A binder for this site has to cover a small hydrophobic patch while accommodating the polar and charged side chains around it. The target is a HEPN domain-containing protein from Synechococcales, and its mostly helical surface sets alanine, valine and leucine beside serine, glutamine, arginine and acidic residues. Burying the nonpolar groups is generally favorable, but polar groups that lose their water need new partners.

Target sequence: MTPRVDAWMRQANSDWAVAELTAEQGFHSQACYHYGQATEKALKALLISLGSLPPYSHVLERLVDSLESAGLDVQPLREIRLKALSRMNSETRYSSDSEAPADRFDQQDSEQARSVAEHVLAFARASLQP

Starting design, a 75-residue minibinder: MLSEEEKKELEELIEKLEKAKGPEEILRILAKIIKIIMGSPELDEIFKLAAKKQPDKAEEFKEIILETAKEEIKQ

Here is the predicted structure of the unmutated complex.
């Protein structure tokens, strides 16, 4: 793993840790945000590992399309609910309501986000092994 | 990519974190580091609660975030 790929994966793992802490404390909107960020960074790390420049996009399925174009078998990523997490990632990022309460998303949302992020992180780690 | 100002601030926070004692101080510093390296939502109040409810997690979380923060300075 190159230093740049390793740095992106370290950040993804850090977002995962923050998401786990905030979900356990009941701050599900923050957890959804960080699970989304972990997923996004892991997908970008994969793109970089394949010699691609990650697009300026927070749409997770767009990143998966880019991985497929770079030659990766993305079928495992097509079988999970990436679109749901992508919407959560967008809504937590693009809300004009900076006063949005921590309860915009509930526990079911953060559990879904966790399941998707966990699968993507596992996929990324397996794909990045020598 | 971090600006030179952000790198200096991060170096100061890393030094403070390595000297920090107790979960409240550790998590307070971590919230600031995470804002710099991950461009984050507001974590100050969440981490304050975590220091009370899960004080044992502070050292584990410190180690995870510290490693990432040190790598960001090298970039």
């Amino acid at each position: 793993m190159t230093p740049r790929v390793d740095a992106w994966m370290r950040q993804a793992n850090s977002d995962w840790a923050v998401a786990e802490l905030t979900a356990e404390q009941g701050f599900h909107s923050q957890a959804c945000y960080h699970y989304g960020q972990a997923t996004e960074k892991a997908l970008k790390a994969l793109l970089i590992s394949l010699g691609s420049l990650p697009p300026y996009s927070h749409v997770l399925e767009r990143l998966v399309d880019s991985l497929e174009s770079a030659g990766l078998d993305v079928q495992p990523l097509r079988e999970i609910r990436l679109k749901a997490l992508s919407r959560m990632n967008s809504e937590t990022r693009y809300s004009s309501d900076s006063e949005a309460p921590a309860d915009r998303f509930d526990q079911q949302d953060s559990e879904q986000a966790r399941s998707v992020a966990e699968h993507v992180l596992a996929f990324a780690r397996a794909s990045l092994q020598p | 990519m971090l600006s030179e100002e952000e790198k200096k601030e991060l170096e100061e926070l890393i030094e403070k974190l390595e000297k920090a004692k107790g979960p409240e101080e550790i998590l307070r510093i971590l919230a600031k580091i995470i804002k710099i390296i991950m461009g984050s939502p507001e974590l100050d109040e969440i981490f304050k609660l975590a220091a009370k409810k899960q004080p044992d997690k502070a050292e584990e979380f410190k180690e995870i975030i510290l490693e990432t923060a040190k790598e960001e300075i090298k970039q």

All structures and binding effects here come from computation, not measurement. Each mutant is made from the running best and compared with it. Target residues are marked as such, and all others belong to the binder.

## Mutant 1

Would F47L+E72M be a gain or a loss for binding?

Result: Neither, by prediction, so the starting design stays. In helix 3, leucine rests against target L21 as F47 does. In helix 4, M72 trades the glutamate's hydrogen bond to target Q11 for packing against the same residue.

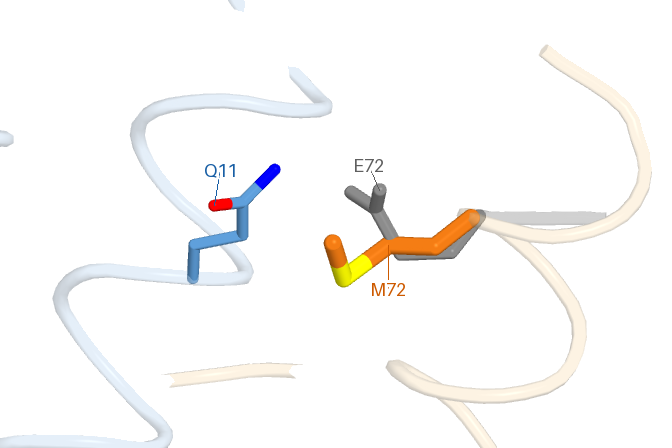
E72M beside target Q11, with the old side chain gray, the new one orange and the target residue blue. Throughout, dashed lines are the polar contacts of just the one model drawn; the text goes by what most predictions agree on, which may be fewer bonds.

## Mutant 2

Does E71A+E72M bind less well than the running best?

Result: No, it is predicted to bind far better, and it becomes the running best. E71 lies against target R10, whereas A71 meets target A7, and M72 again packs against target Q11. Q75 also gains contact with target A7, and L49 with target Q25. This end of helix 4 may prefer nonpolar side chains to glutamates, although neither substitution is tested alone.

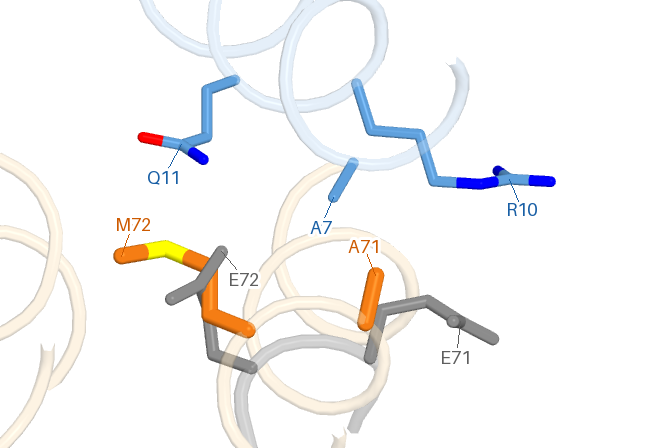
E71A+E72M with target A7, R10 and Q11.

## Mutant 3

Does M38Q enhance binding?

Result: No, it greatly reduces predicted binding. M38, in helix 2, spans target S14, D15 and V18. Glutamine keeps the first two contacts but loses the valine, and P41 leaves target Q30. The two side chains are similar in size, so the amide's polarity is a likely cause.

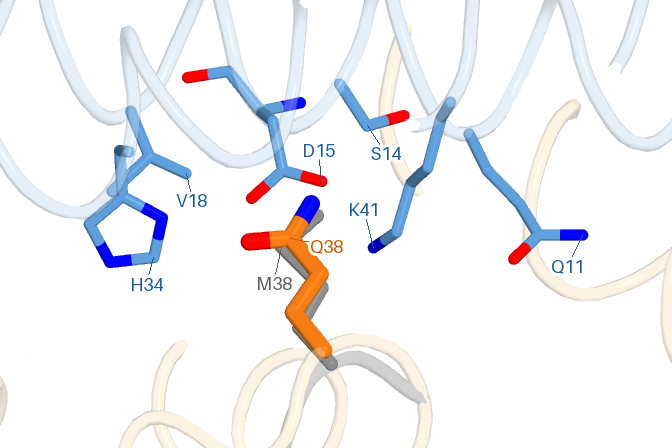
M38Q among target S14, D15, V18 and H34.

## Mutant 4

Is I65K+E67R affinity-enhancing, affinity-reducing or neutral?

Result: Strongly affinity-reducing in the prediction. In the running best, I65 sits against target S14 and E67 grazes target R10. The mutant has no reliable bound structure, so its contacts are unknown. Adding positive charges near the target arginine could plausibly cause repulsion.

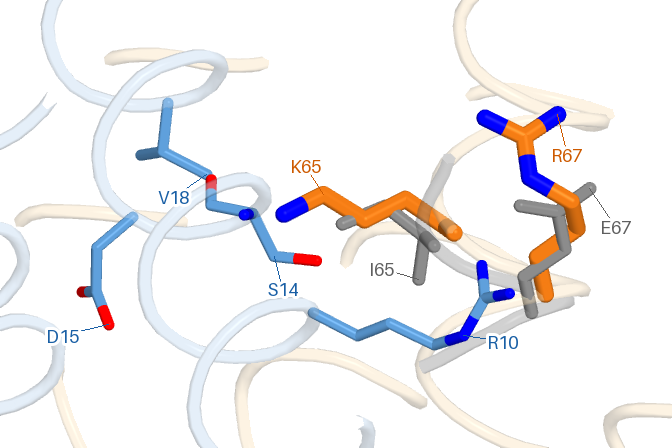
I65K+E67R overlaid on the earlier pose, near target R10, S14, D15 and V18.

## Mutant 5

Would M38A+I64A be a gain or a loss?

Result: A large predicted loss. M38 covers target S14, D15 and V18, while I64 covers target S14 and A17. The mutant cannot be placed with confidence, but two alanines probably leave too little side chain to fill this part of the interface.

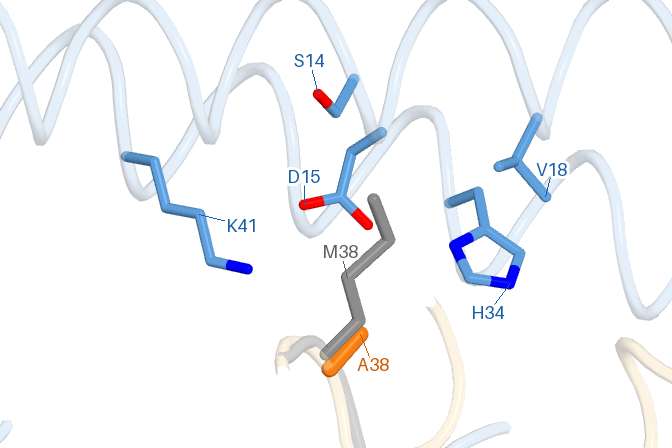
M38A overlaid on the earlier pose, near target S14, D15 and V18.

## Mutant 6

Does L49I+Q54L bind less well than the running best?

Result: Yes, modelled binding is weaker. L49 touches target Q25 and F27, but I49 keeps only the phenylalanine. Q54, in a loop, lies against target E24 and hydrogen-bonds to target Q25, whereas L54 only packs against the latter. The lost hydrogen bond may be part of the cost.

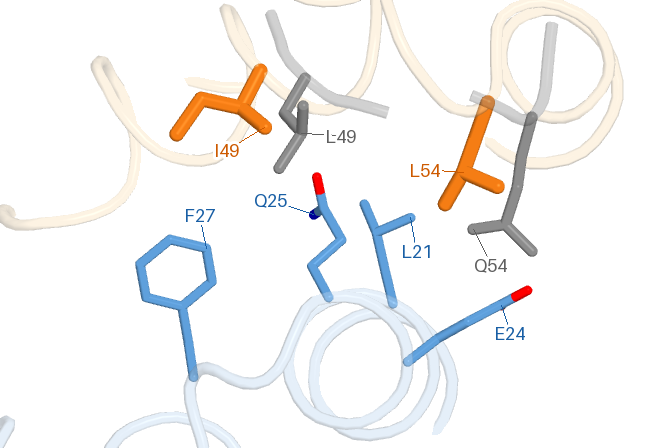
L49I+Q54L with target L21, E24, Q25 and F27.

## Mutant 7

Does F61I+I64E enhance binding?

Result: No, it reduces computed binding. The F61 ring spans target A17, V18 and L21, of which isoleucine reaches only the last. Position 64 moves from target S14 and A17 to target N13 and S14, and T68 and A71 lose contacts too. Helix 4 appears to cover the hydrophobic patch less fully.

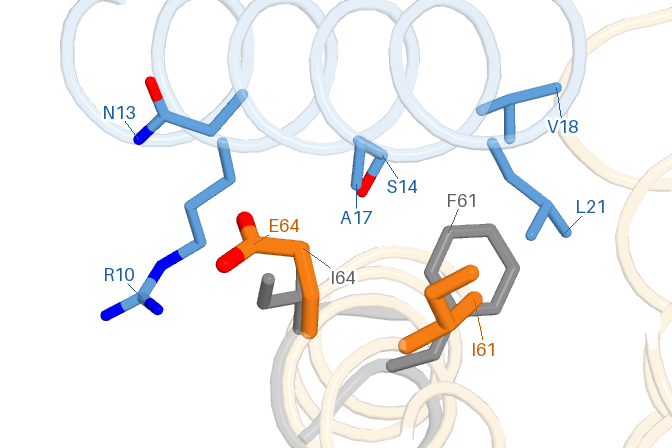
F61I+I64E with target N13, S14, A17, V18 and L21.

## Mutant 8

Is K53H+I64A affinity-enhancing, affinity-reducing or neutral?

Result: Predicted to be strongly affinity-reducing. K53 only brushes target Q25, whereas I64 packs against target S14 and A17. As with the earlier mutant containing I64A, no dependable pose emerges. That casts suspicion on the alanine without isolating its effect.

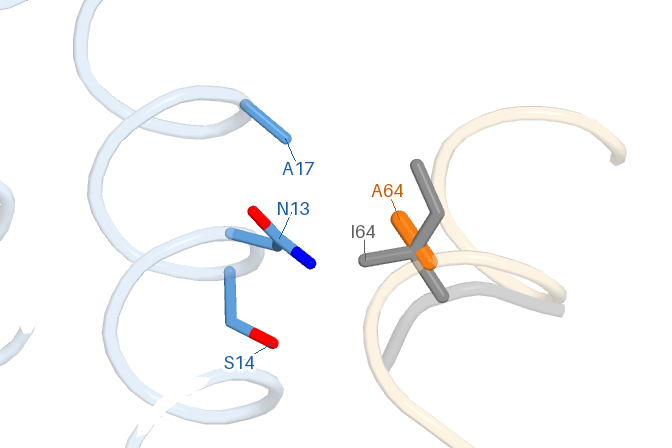
I64A overlaid on the earlier pose, near target N13, S14 and A17.

## Mutant 9

Would M38F+Q54L be a gain or a loss?

Result: A large loss in modelled binding. F38 keeps all the methionine's partners and adds target H34. L54 retains target E24 but loses the hydrogen bond to target Q25, although the A50 backbone gains one there. These contacts do not explain so large a drop.

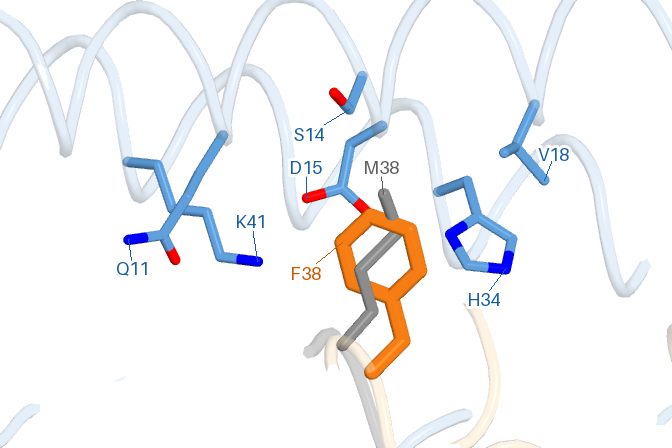
M38F among target S14, D15, V18 and H34.

## Mutant 10

Does A50K+F61I bind less well than the running best?

Result: Yes, it is expected to bind far less well. A50 and F61 both meet target L21, and the ring also covers target A17 and V18. The mutant's placement is uncertain, but a long, charged lysine and the loss of the ring may both suit this nonpolar patch poorly.

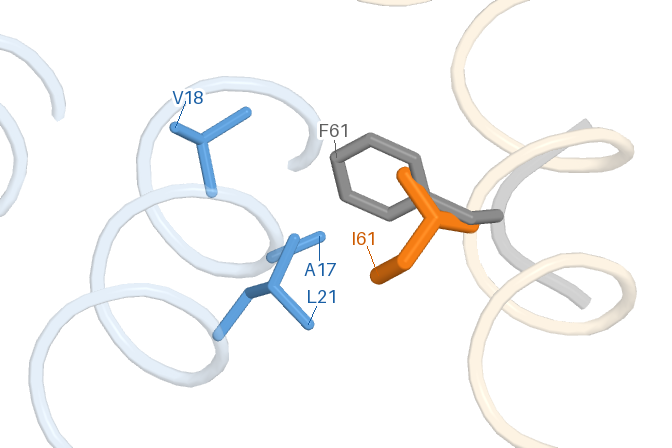
F61I with target A17, V18 and L21.

## Mutant 11

Does M38R enhance binding?

Result: No, it sharply reduces predicted binding. Because M38 touches target D15, arginine might seem to offer a salt bridge, yet no convincing complex results. Together with M38Q, this suggests that a position also facing target V18 tolerates a polar tip poorly.

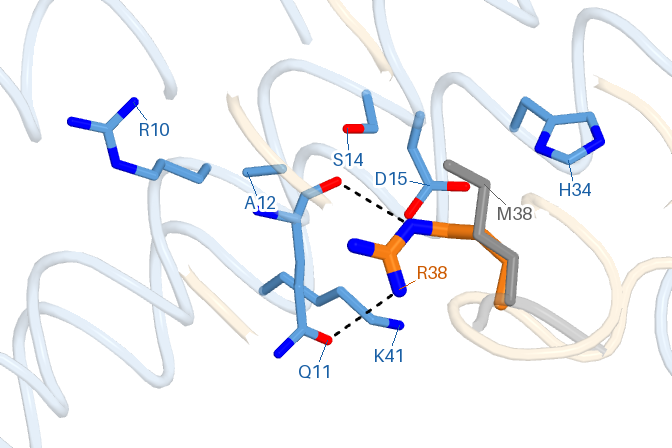
M38R with target Q11, S14, D15, H34 and K41.

## Mutant 12

Is L43A+A50M affinity-enhancing, affinity-reducing or neutral?

Result: Strongly affinity-reducing, as computed. L43 lightly touches target V18 and Q30, while A43 has no stable contact. M50 still meets target L21, but F47 no longer does. I65 and A71 also lose contacts, while the backbones of M38 and G39 gain hydrogen bonds to target Y33. The redistributed bulk may shift how the binder sits.

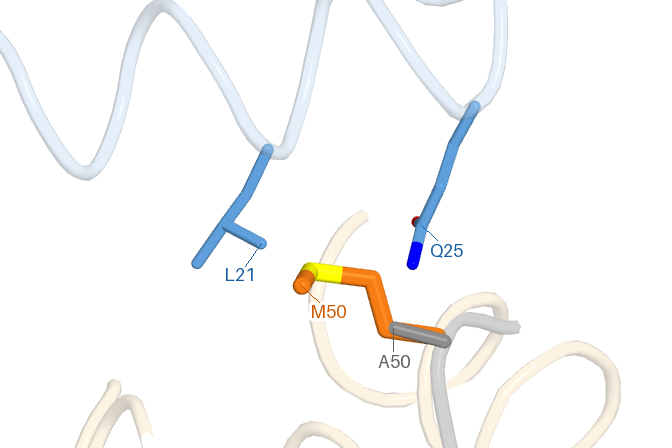
A50M with target L21 and Q25, the old binder overlaid on the new pose.

## Mutant 13

Would T68I+Q75I be a gain or a loss?

Result: A large predicted loss. T68 nestles among target R10, Q11 and S14, hydrogen-bonding to the serine and to the arginine's backbone, while Q75 rests on target A7. The mutant gives no trustworthy pose. Isoleucine lacks threonine's hydroxyl, which is a plausible cause, though Q75I may contribute.

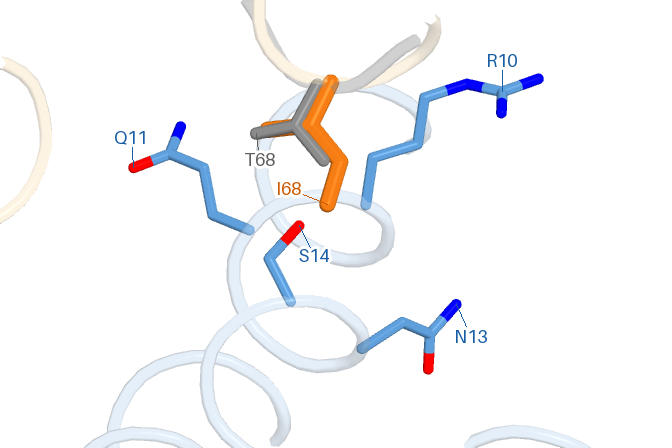
T68I overlaid on the earlier pose, near target R10, Q11, N13 and S14.

## Mutant 14

Does I46V+K53R bind less well than the running best?

Result: No, about as well in the prediction, and it is not carried forward. V46 keeps the isoleucine's contacts with target T22 and F27 and adds target Q25. R53 turns a glancing contact with that glutamine into a hydrogen bond. A71 and Q75 both leave target A7, perhaps offsetting these additions.

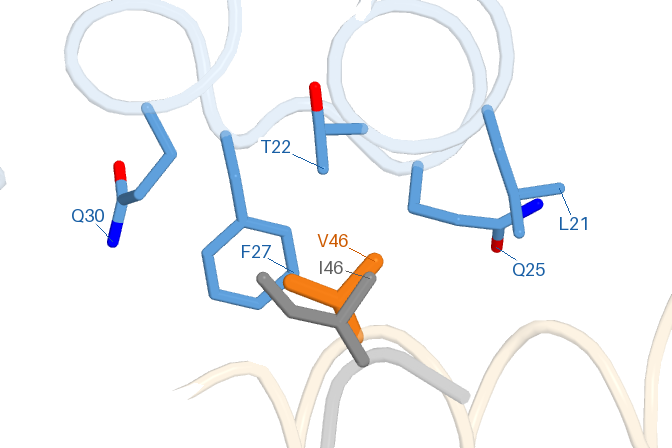
I46V with target T22, Q25 and F27.

## Mutant 15

Does the binder substitution L27F enhance binding?

Result: Yes, it enhances predicted binding and joins the running best. L27, in helix 2, makes no lasting contact with the target, and the larger phenylalanine just reaches target L21. So faint a contact hardly explains the gain, and the ring may also alter packing within the binder.

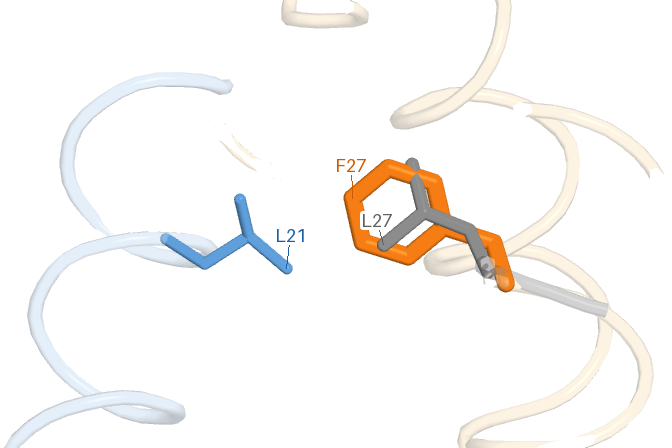
Binder L27F beside target L21.

## Mutant 16

With L27F in place, is M38Q affinity-enhancing, affinity-reducing or neutral?

Result: Affinity-reducing in the model. Glutamine keeps target D15 but gives up target S14 and V18, and I64 also loses that serine. The preference for methionine over glutamine thus holds in a second background.

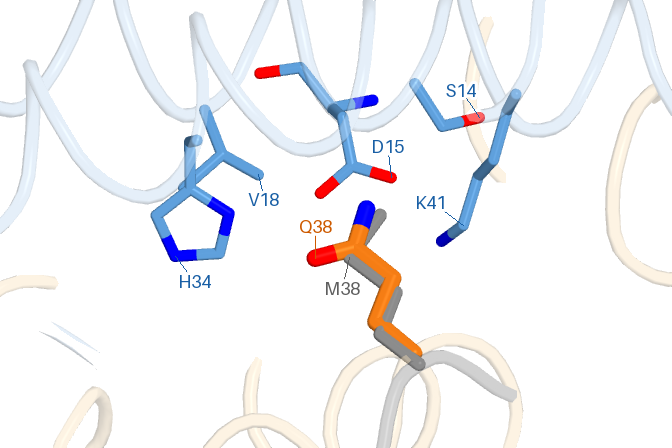
M38Q with target S14, D15, V18, H34 and K41.

## Mutant 17

Would L30A+F47L be a gain or a loss?

Result: A predicted gain, and both substitutions are carried forward. Position 30 has no steady contact before or after, and L47 touches target L21 more lightly than F47. Elsewhere, L43 gains target H34 and Q54 hydrogen-bonds to the backbone of target L21, while M38 loses target S14 and V18. The smaller side chains may let the helices settle differently, but neither can be credited alone.

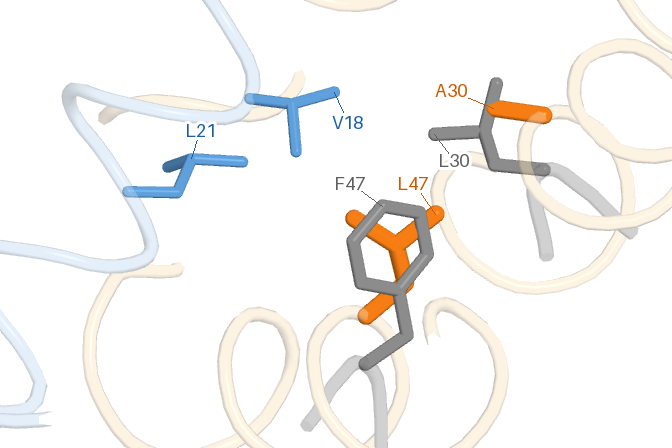
L30A+F47L with target V18 and L21.

## Mutant 18

Does I34L+E67M bind less well than the running best?

Result: No, computed binding is about equal, and the running best stays. I34 grazes target V18, and L34 grazes target S14 as well. M67 still lies against target R10 but cannot form the glutamate's salt bridge, which suggests that the bridge is dispensable here.

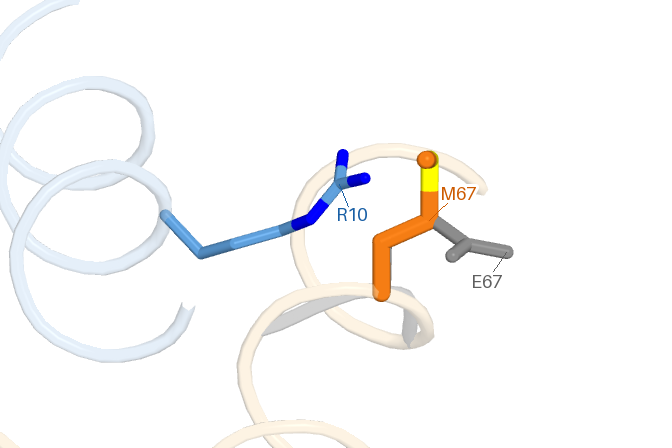
E67M beside target R10.

## The overall best

The best design is mutant 17, which carries L27F+L30A+F47L+E71A+E72M and is predicted to bind far better than the start.

Final sequence: MLSEEEKKELEELIEKLEKAKGPEEIFRIAAKIIKIIMGSPELDEILKLAAKKQPDKAEEFKEIILETAKAMIKQ

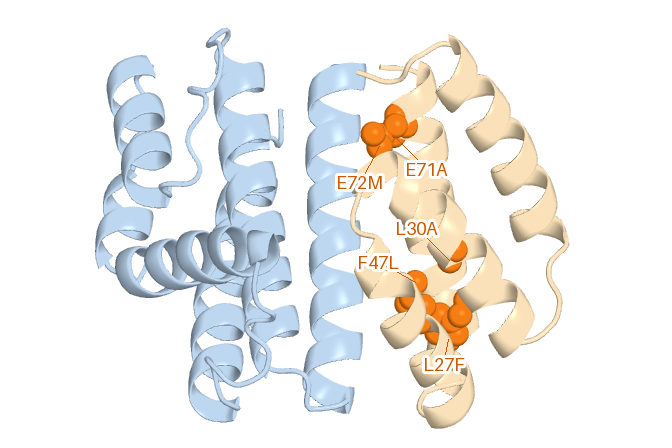
The final complex, with the target pale blue, the binder pale orange and the side chains that differ from the start as orange spheres.

The predictions favor a nonpolar center, with aromatic F61 across target A17, V18 and L21, a substantial aliphatic I64 over target S14 and A17, and small A50 against target L21. Position 38, the most directly tested, favors flexible, nonpolar methionine, even though its final contact is with target D15.

Around that center, they favor keeping side chains that hydrogen-bond: T68 to target S14 and the backbone of target R10, and Q54 to target Q25. L49 covers target Q25 and F27, while uncharged A71 and M72 together suit target A7 and Q11. Positions with little direct contact also matter, with phenylalanine favored at binder position 27 and smaller side chains at 30 and 47 as a pair.

The predictions argue most clearly against glutamine or arginine at 38. On the less certain evidence of paired substitutions, they also disfavor shrinking F61 or I64, enlarging A50, placing positive charges at 65 and 67, and removing the polar groups of Q54 or T68.